# Fitting a helical minibinder to a Butyricimonas HU protein

The target, an HU family DNA-binding protein from Butyricimonas, posed a problem of shape and polarity. Its helices and strands presented a broad hydrophobic surface bordered by charged side chains. A binder had to cover that surface without crowding it or burying unpaired polar groups.

Target sequence: MDKRELIKITSAETGISQTDVQRVINVVLGTILSTIKKEEPVKIMGFGTFSVQVRKERKGYDLWEKKSVVIPERKIVKFTPSKLIKLPK

Starting binder, a 77-residue design with two helices: MSEEEESVENIASGATAIITEPLKELAVREVRRRARRSGSSEDAEEEVREVIRRVERVAPYIREFARSEAEEFLEES

A model of the two together, with the target as the first chain:
């Protein structure tokens, strides 16, 4: 399902205008993703905090090939919910 | 689950909750605005509960979209 179809379905189900649905989706996702790219925490009052944890490059071992490999630096996104929120299952 | 898959699921879960709540507020506001204009508040609270359920029924679609966006975003970076 693409973004346009999601906006249409959400608007039809809720009675919210397509413009307002699009604005909520764009602002929330755009803010979260762009801030994660900058590796800054995103604190959403009443909901929680997105943060980026950087895992440094290190050596690993490939058990099947029985040789060392380099595990490159990588980023992990963590969401710490507010104690006032229940995450959807 | 890999660390990348964990990041995708964390973004999807958090984004869905954060999108869903303002959608509920907007939908409820619209229901109450209509009730005030018609002068009938008696049925408004039942309609409020119904529109909240409708937003909740849409939430899985929001989650799937957010998951796809997170996957694409992380692959590009």
């Amino acid at each position: 399902m693409d973004k346009r179809e999601l906006i249409k379905i959400t608007s039809a189900e809720t009675g919210i205008s397509q413009t307002d649905v699009q604005r909520v989706i764009n602002v929330v996702l755009g803010t979260i993703l762009s801030t994660i790219k900058k590796e800054e925490p995103v604190k959403i009052m009443g909901f929680g905090t997105f943060s980026v944890q950087v895992r440094k490059e290190r050596k690993g071992y490939d058990l099947w090939e029985k040789k060392s490999v380099v595990i490159p630096e990588r980023k992990i996104v963590k969401f710490t919910p507010s104690k006032l929120i229940k995450l959807p299952k | 689950m890999s660390e990348e898959e964990e990041s995708v699921e964390n973004i999807a879960s958090g984004a869905t909750a954060i999108i869903t709540e303002p959608l509920k507020e907007l939908a409820v506001r619209e229901v109450r605005r209509r009730a005030r204009r018609s002068g009938s508040s008696e049925d408004a609270e039942e309609e409020v509960r119904e529109v909240i359920r409708r937003v909740e029924r849409v939430a899985p679609y929001i989650r799937e979209f957010a998951r796809s966006e997170a996957e694409e975003f992380l692959e590009e970076s």

All structures and outcomes here were computed rather than measured, with changes in binding judged from each variant's modelled interface. Each design was compared with its parent sequence, the best one up to that point. Mutations always refer to the binder, and target residues are identified as such.

## Val51Leu/Tyr61Gln/Ala66Met

The Val51Leu/Tyr61Gln/Ala66Met change was predicted to hurt binding, so the parent was kept. Met66 gained contact with target Leu29, and Gln61 still met target Met1, but Leu51 largely lost valine's contact with target Thr14. Binder Ile11 also left target Ile36, suggesting that one new hydrophobic contact did not offset looser packing elsewhere.

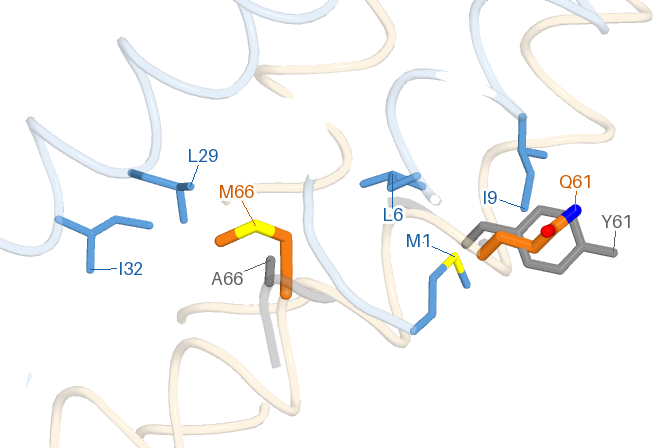
Tyr61Gln and Ala66Met near target Met1 and Leu29, with old side chains gray, new ones orange and target residues blue. The close-ups each come from a single predicted structure, whose polar contacts are dashed; the description keeps to bonds found in a majority of the models.

## Leu26Gln/Phe65Glu/Phe73Leu

For predicted binding, Leu26Gln/Phe65Glu/Phe73Leu was severely detrimental, and no reliable complex emerged. In the parent, Leu26 had covered target Ile16, Phe65 had rested against target Lys3, Leu6, Ile25 and Leu29, and Phe73 against target Leu33 and Lys37. Burying a carboxylate at position 65 would be costly, although the mutations could not be separated.

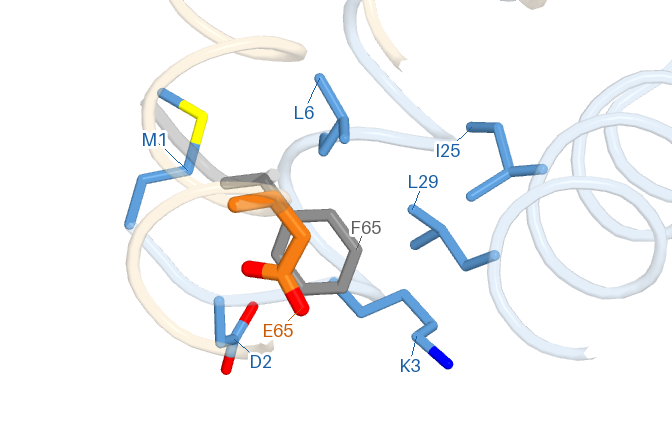
Phe65Glu beside target Lys3, Leu6, Ile25 and Leu29.

## Ala15Phe/Glu30Asn/Glu69Ile

Ala15Phe/Glu30Asn/Glu69Ile appeared detrimental to binding in the model. Phe15 reached target Leu29, Ile32 and Phe50, which alanine had only grazed. Ile69 met target Leu29, while position 30 stayed free. However, binder Asn10 lost its hydrogen bond to the backbone of target Val77, so the bulky ring may have wedged the first helix away.

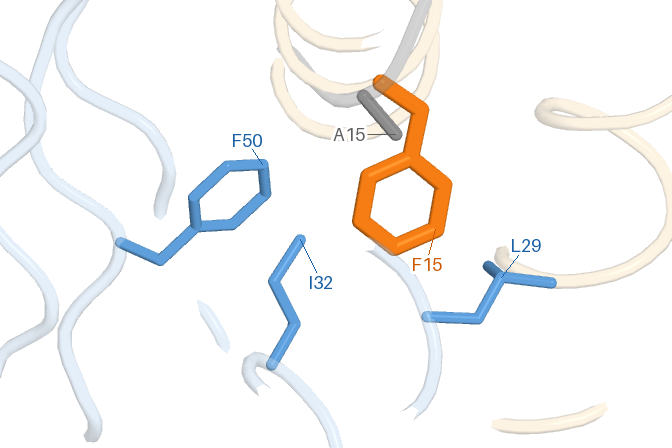
Ala15Phe among target Leu29, Ile32 and Phe50.

## Ile11Trp/Leu23Gly/Ile62Met

The Ile11Trp/Leu23Gly/Ile62Met variant was predicted to bind far less avidly than the parent, and its placement was uncertain. Ile11 had fitted against target Leu33, Ile36 and Val77, Leu23 against target Ile16, Val21 and Val24, and Ile62 against target Leu6. Tryptophan plausibly overfilled one site while glycine emptied another.

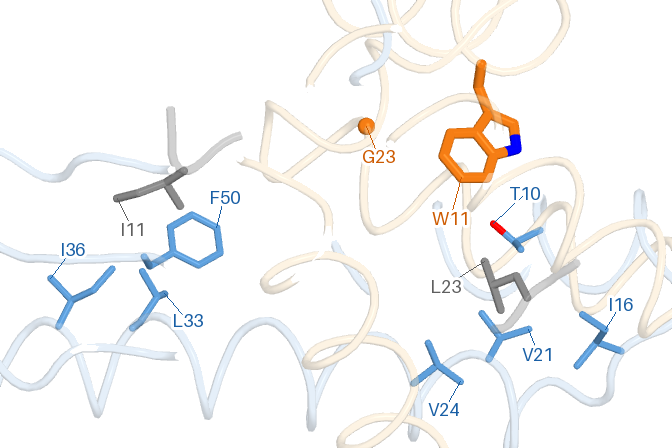
Leu23Gly and Ile11Trp, overlaid on the parent's pose, near target Ile16, Val24, Leu33 and Ile36.

## Ser13Thr/Glu30Ile/Tyr61Lys

With Ser13Thr/Glu30Ile/Tyr61Lys, binding was expected to increase, and this design became the parent. Thr13 firmed up a faint contact with target Leu87, and Ile30 reached target Ile16, which glutamate had not engaged. Lys61 kept target Met1 and added target Ile9, probably through the hydrocarbon part of its side chain. Each mutation added nonpolar contact, so they may have shared the credit.

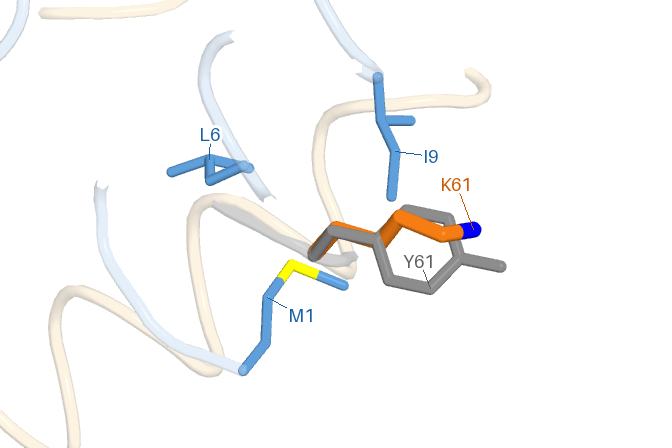
Tyr61Lys beside target Met1, Leu6 and Ile9.

## Glu3Ser/Thr16Ile/Leu26Asn

The Glu3Ser/Thr16Ile/Leu26Asn change badly hurt predicted binding and left no dependable model of the complex. Glu3 had formed salt bridges with target Arg55 and Arg74, Thr16 had touched target Pro88, and Leu26 had covered target Ile16. As in the earlier glutamine design, a polar amide at position 26 seemed a poor partner for isoleucine.

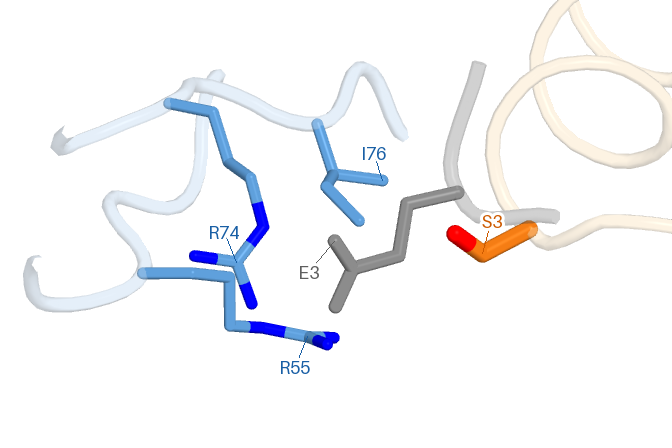
Glu3Ser, overlaid on the parent's pose, near target Arg55, Arg74 and Ile76.

## Ala44Glu/Val55Gly/Glu72Lys

For computed binding, Ala44Glu/Val55Gly/Glu72Lys was neutral, and the parent stayed. Positions 44 and 72 had no steady target contact before or after. Gly55 gave up most of valine's contact with target Thr14, but binder Ala27 picked up that residue, perhaps compensating.

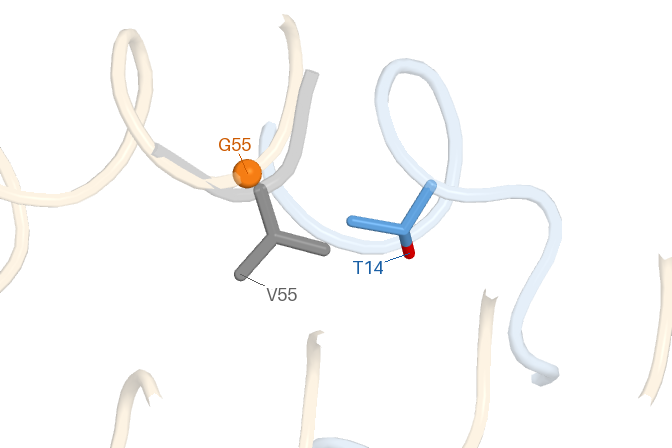
Val55Gly beside target Thr14.

## Ile11Met/Ala17Arg/Pro22Val

Ile11Met/Ala17Arg/Pro22Val appeared inconsequential for modelled binding. Met11 preserved the contacts with target Ile36 and Val77, and Val22 the one with target Val24. Arg17 reached target Ile85, but binder Leu23 lost target Val21, so gains and losses may have cancelled.

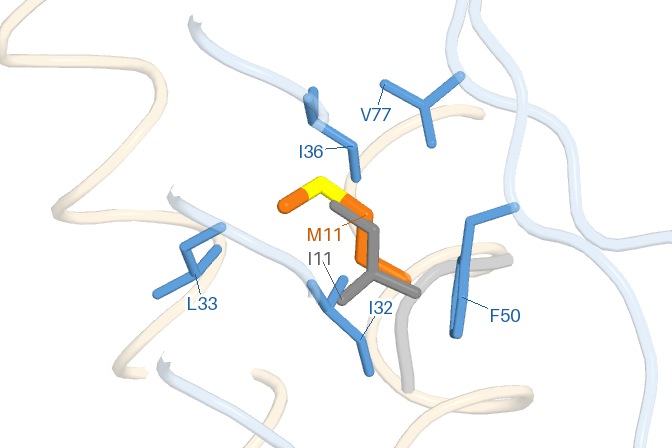
Ile11Met among target Leu33, Ile36 and Val77.

## Glu3Arg/Glu6Arg/Ile18Met

The Glu3Arg/Glu6Arg/Ile18Met variant was predicted to bind less avidly than the parent. Neither arginine held a steady contact, and the salt bridges to target Arg55 and Arg74 vanished. Met18 traded target Val28, Ile44, Phe47 and Phe50 for target Ile32, Ile76 and Val77. Binder Ser7 and Asn10 lost their backbone hydrogen bonds to target Val77. The helix had evidently shifted, perhaps through charge repulsion, the loss of Ile18's fit, or both.

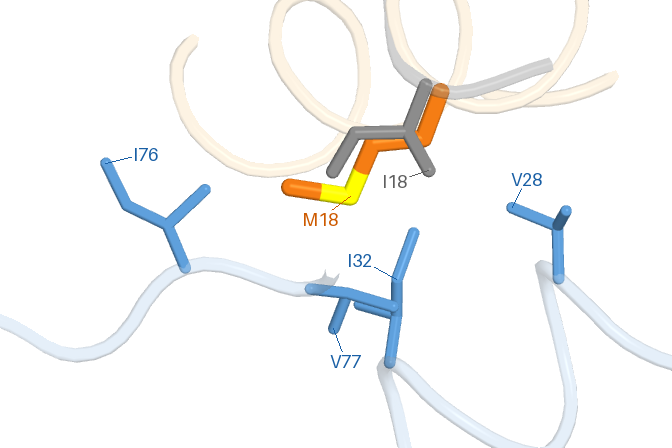
Ile18Met, with the old binder overlaid on the new pose, near target Val28, Ile32, Ile76 and Val77.

## Ser7Met/Glu21Leu/Ala27Val

Once Ser7Met/Glu21Leu/Ala27Val was introduced, binding was expected to fall sharply, and the binder could not be placed with confidence. Methionine lacks the hydroxyl with which Ser7 could bond to the backbone of target Val77. Glu21 had lain against target Phe47 and Ala27 against target Ile16, so disturbing those fits may also have mattered.

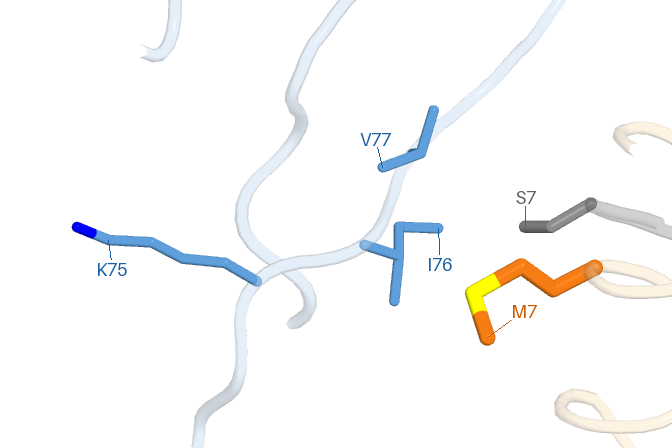
Ser7Met beside target Lys75, Ile76 and Val77.

## Asn10Asp/Gly14Trp/Val55His

The Asn10Asp/Gly14Trp/Val55His change was predicted to hurt binding greatly, with no trustworthy pose. Asn10 had hydrogen-bonded to the backbone of target Val77, and aspartate cannot donate as an amide does. Gly14 had sat near target Phe50 and Phe79, probably leaving little room for tryptophan. His55 also put a polar ring where valine had met target Thr14.

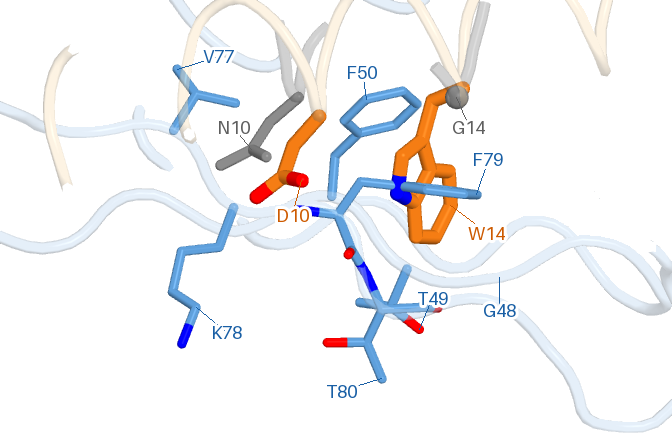
Asn10Asp and Gly14Trp, overlaid on the parent's pose, near target Phe50, Val77, Lys78 and Phe79.

## Ala17Ile/Ile19Trp/Leu26Ile

For predicted binding, Ala17Ile/Ile19Trp/Leu26Ile was detrimental. Ile17 engaged target Phe47, Phe79 and Ile85, and Ile26 retained target Ile16. Trp19 kept target Ile25 and Val28 while adding target Leu6, Thr10 and Val24. Yet binder Thr13 lost target Leu87 and binder Pro22 lost target Val24, hinting that the extra bulk disturbed the existing fit.

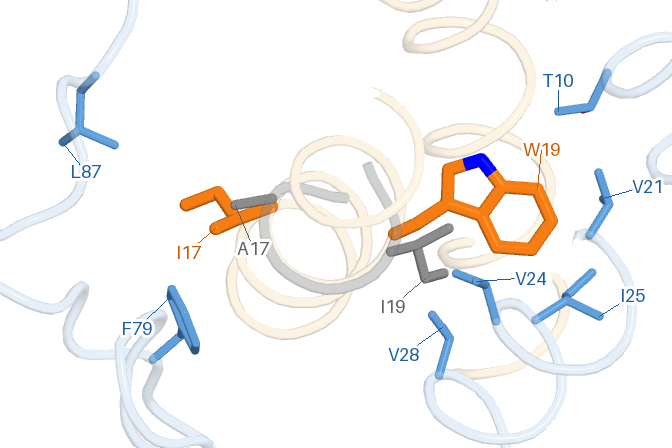
Ile19Trp and Ala17Ile near target Val24, Ile25, Val28 and Phe79.

## Val8Ala/Pro22Leu/Ser77Gln

Val8Ala/Pro22Leu/Ser77Gln appeared beneficial to modelled binding and was carried forward as the parent. Position 8 stayed off the interface, Gln77 only brushed target Lys37, and Leu22 met target Val24 as proline had. Elsewhere, binder Ile11 gained target Leu33 and binder Glu69 gained target Leu29. Leucine suits a helix better than proline or valine, which may explain why the earlier Val22 design brought no such gain.

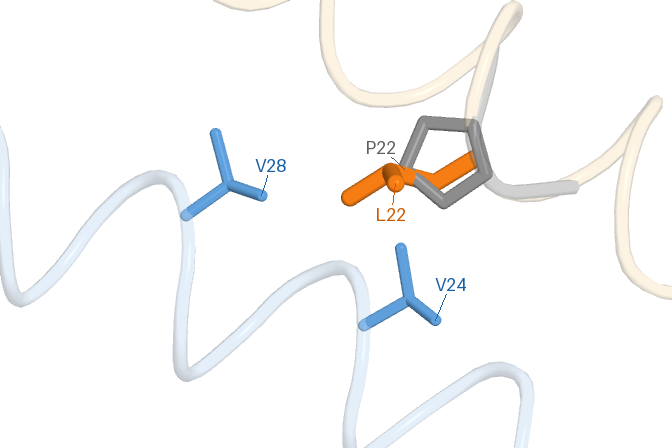
Pro22Leu beside target Val24 and Val28.

## Glu3Pro/Glu47Met/Glu50Asp

The Glu3Pro/Glu47Met/Glu50Asp variant was predicted to bind about as well as the parent, which was retained. Pro3 still lay against target Arg74 and Ile76 but could not form the salt bridge. Binder Glu6 paired with target Arg55, possibly making up for it. Positions 47 and 50 remained away from the target.

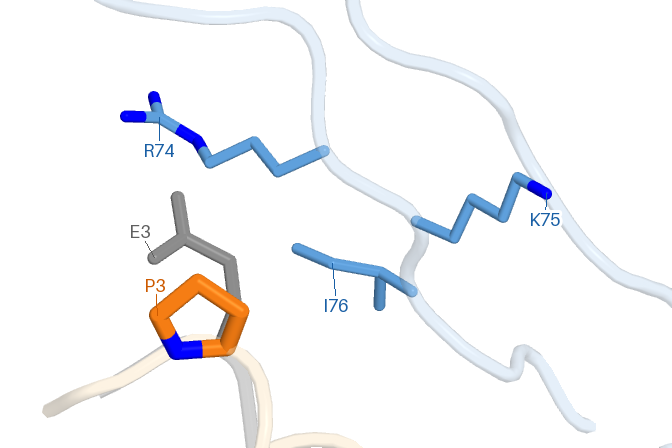
Glu3Pro beside target Arg74, Lys75 and Ile76.

## Ala15Ile/Glu25Met/Val31Ala

With Ala15Ile/Glu25Met/Val31Ala, binding was expected to stay level. Ile15 made firm contact with target Leu29 and Ile32, while positions 25 and 31 made none. Binder Ile11 lost target Leu33 and binder Leu23 lost target Val21, which may have offset the gain.

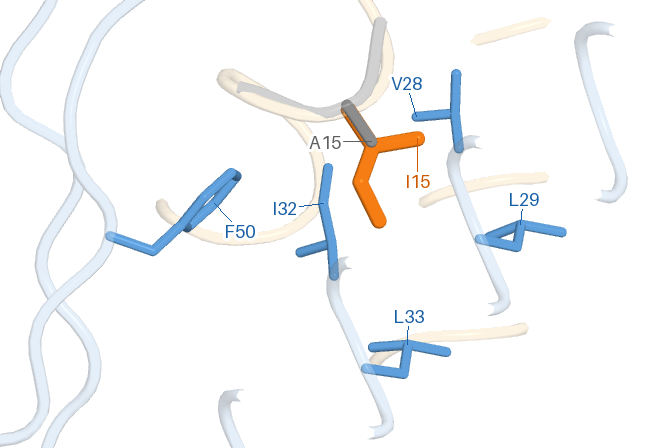
Ala15Ile among target Val28, Leu29, Ile32 and Phe50.

## Glu3Pro/Glu25Ile/Glu75Ala

The Glu3Pro/Glu25Ile/Glu75Ala change was neutral for predicted binding. Pro3 again kept its contacts with target Arg74 and Ile76, and binder Glu6 again paired with target Arg55. Positions 25 and 75 did not engage the target. Glu3's own salt bridge therefore seemed replaceable.

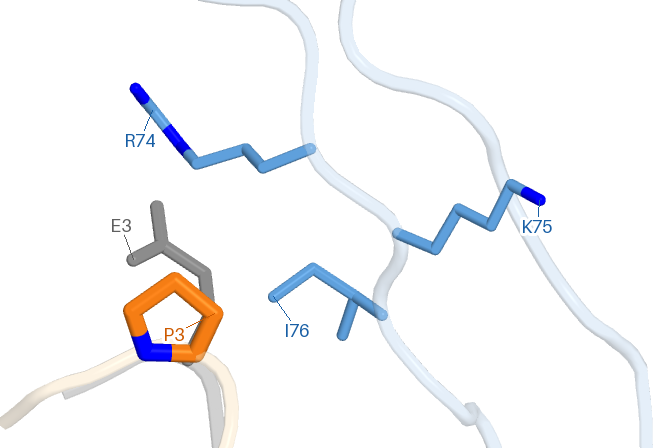
Glu3Pro near target Arg74 and Ile76.

## Ile11Met/Val58Trp/Phe73Val

For computed binding, Ile11Met/Val58Trp/Phe73Val was strongly detrimental, leaving the binder's position unresolved. Met11 had been tolerated before, so suspicion fell on its companions. Tryptophan may have crowded target Thr10 and Glu13, where Val58 had fitted, and valine was probably too short to replace Phe73 against target Leu33, Ile36 and Lys37.

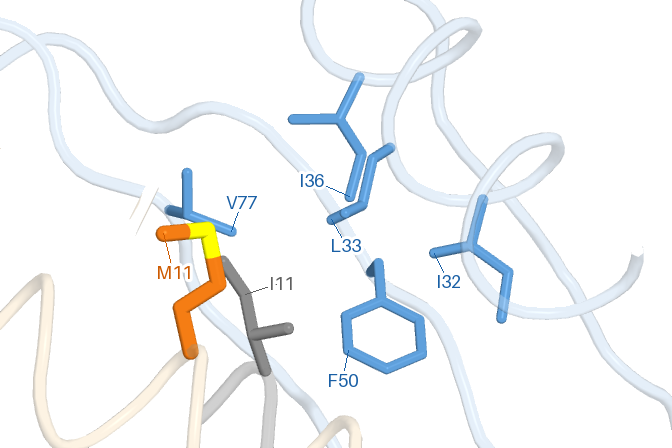
Ile11Met near target Leu33, Ile36 and Val77.

## Glu3Arg/Leu26Ala/Ala27Glu

Glu3Arg/Leu26Ala/Ala27Glu appeared detrimental to binding in the model. Arg3 kept target Ile76 but lost target Arg74, a like charge. Ala26 no longer reached target Ile16, and neither did binder Ile30, while Glu27 stayed against it. That hydrophobic residue had thus exchanged nonpolar cover for a carboxylate, a probable penalty.

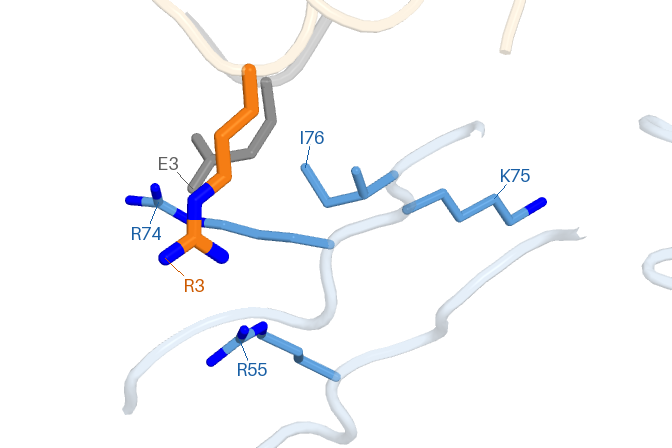
Glu3Arg near target Arg55, Arg74 and Ile76.

## Glu4Phe/Ala15Ile/Val55Gly

The Glu4Phe/Ala15Ile/Val55Gly variant was predicted to bind more avidly than the parent and replaced it. Ile15 again engaged target Leu29 and Ile32, Phe4 made no steady contact, and Gly55 let go of target Thr14. Ala15Ile and Val55Gly had each appeared in a neutral design, so the contacts did not fully explain the gain.

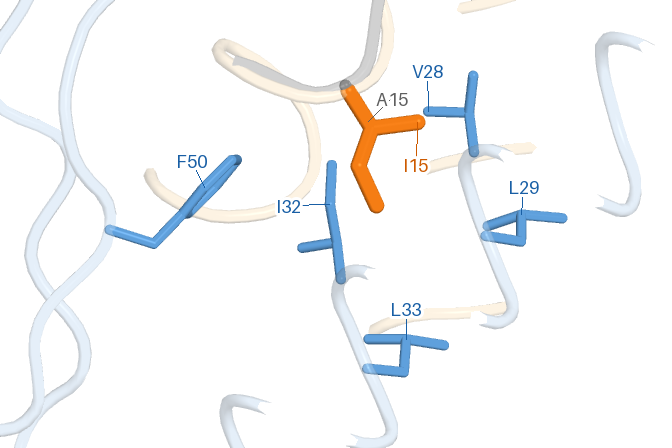
Ala15Ile among target Leu29, Ile32, Leu33 and Phe50.

## What this target wants from a binder

The best design combined Ser13Thr/Glu30Ile/Tyr61Lys, Val8Ala/Pro22Leu/Ser77Gln and Glu4Phe/Ala15Ile/Val55Gly. Its modelled interface was confident, and its predicted binding was far better than that of the starting binder.

Best sequence: MSEFEESAENIATGITAIITELLKELAVRIVRRRARRSGSSEDAEEEVREVIRRGERVAPKIREFARSEAEEFLEEQ

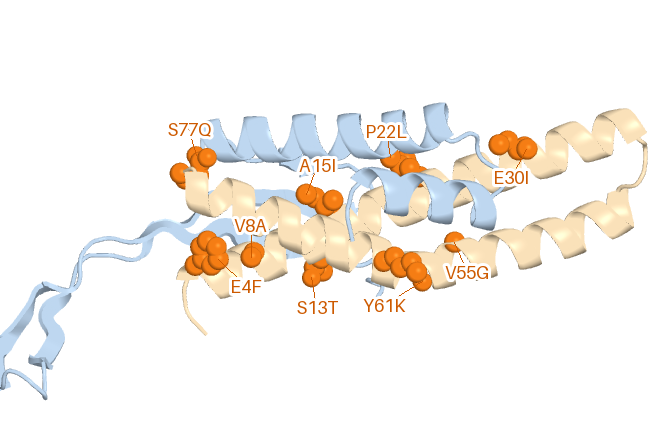
The whole final complex, with the target pale blue, the binder pale orange and side chains that differ from the start as orange spheres.

The predictions favored medium-sized aliphatic side chains along the binder's first helix. Ile11, Ile15, Ile18 and Ile19 covered the target's hydrophobic center around Val28, Ile32, Ile36 and Phe47, while Leu22, Leu23, Leu26 and Ile30 covered target Val24 and Ile16. On the second helix, the favored designs kept aromatic Phe65 and Phe73 against target Leu29 and Leu33, compact Val58 by target Thr10, and long Lys61 by target Met1 and Ile9.

At the edge, the predictions favored Ser7 and Asn10 as hydrogen-bond partners for the backbone of target Val77, and an acidic residue at position 3 or 6 facing the target's basic strands.

They disfavored designs with arginine at position 3, polar groups at 26 or 65, smaller side chains at 23, 26 or 73, and large rings at 11, 14, 15, 19 or 58. Because mutations always came in threes, these preferences remained inferences. Overall, added hydrophobic contact seemed to pay only when it left the backbone hydrogen bonds and most of the existing packing in place.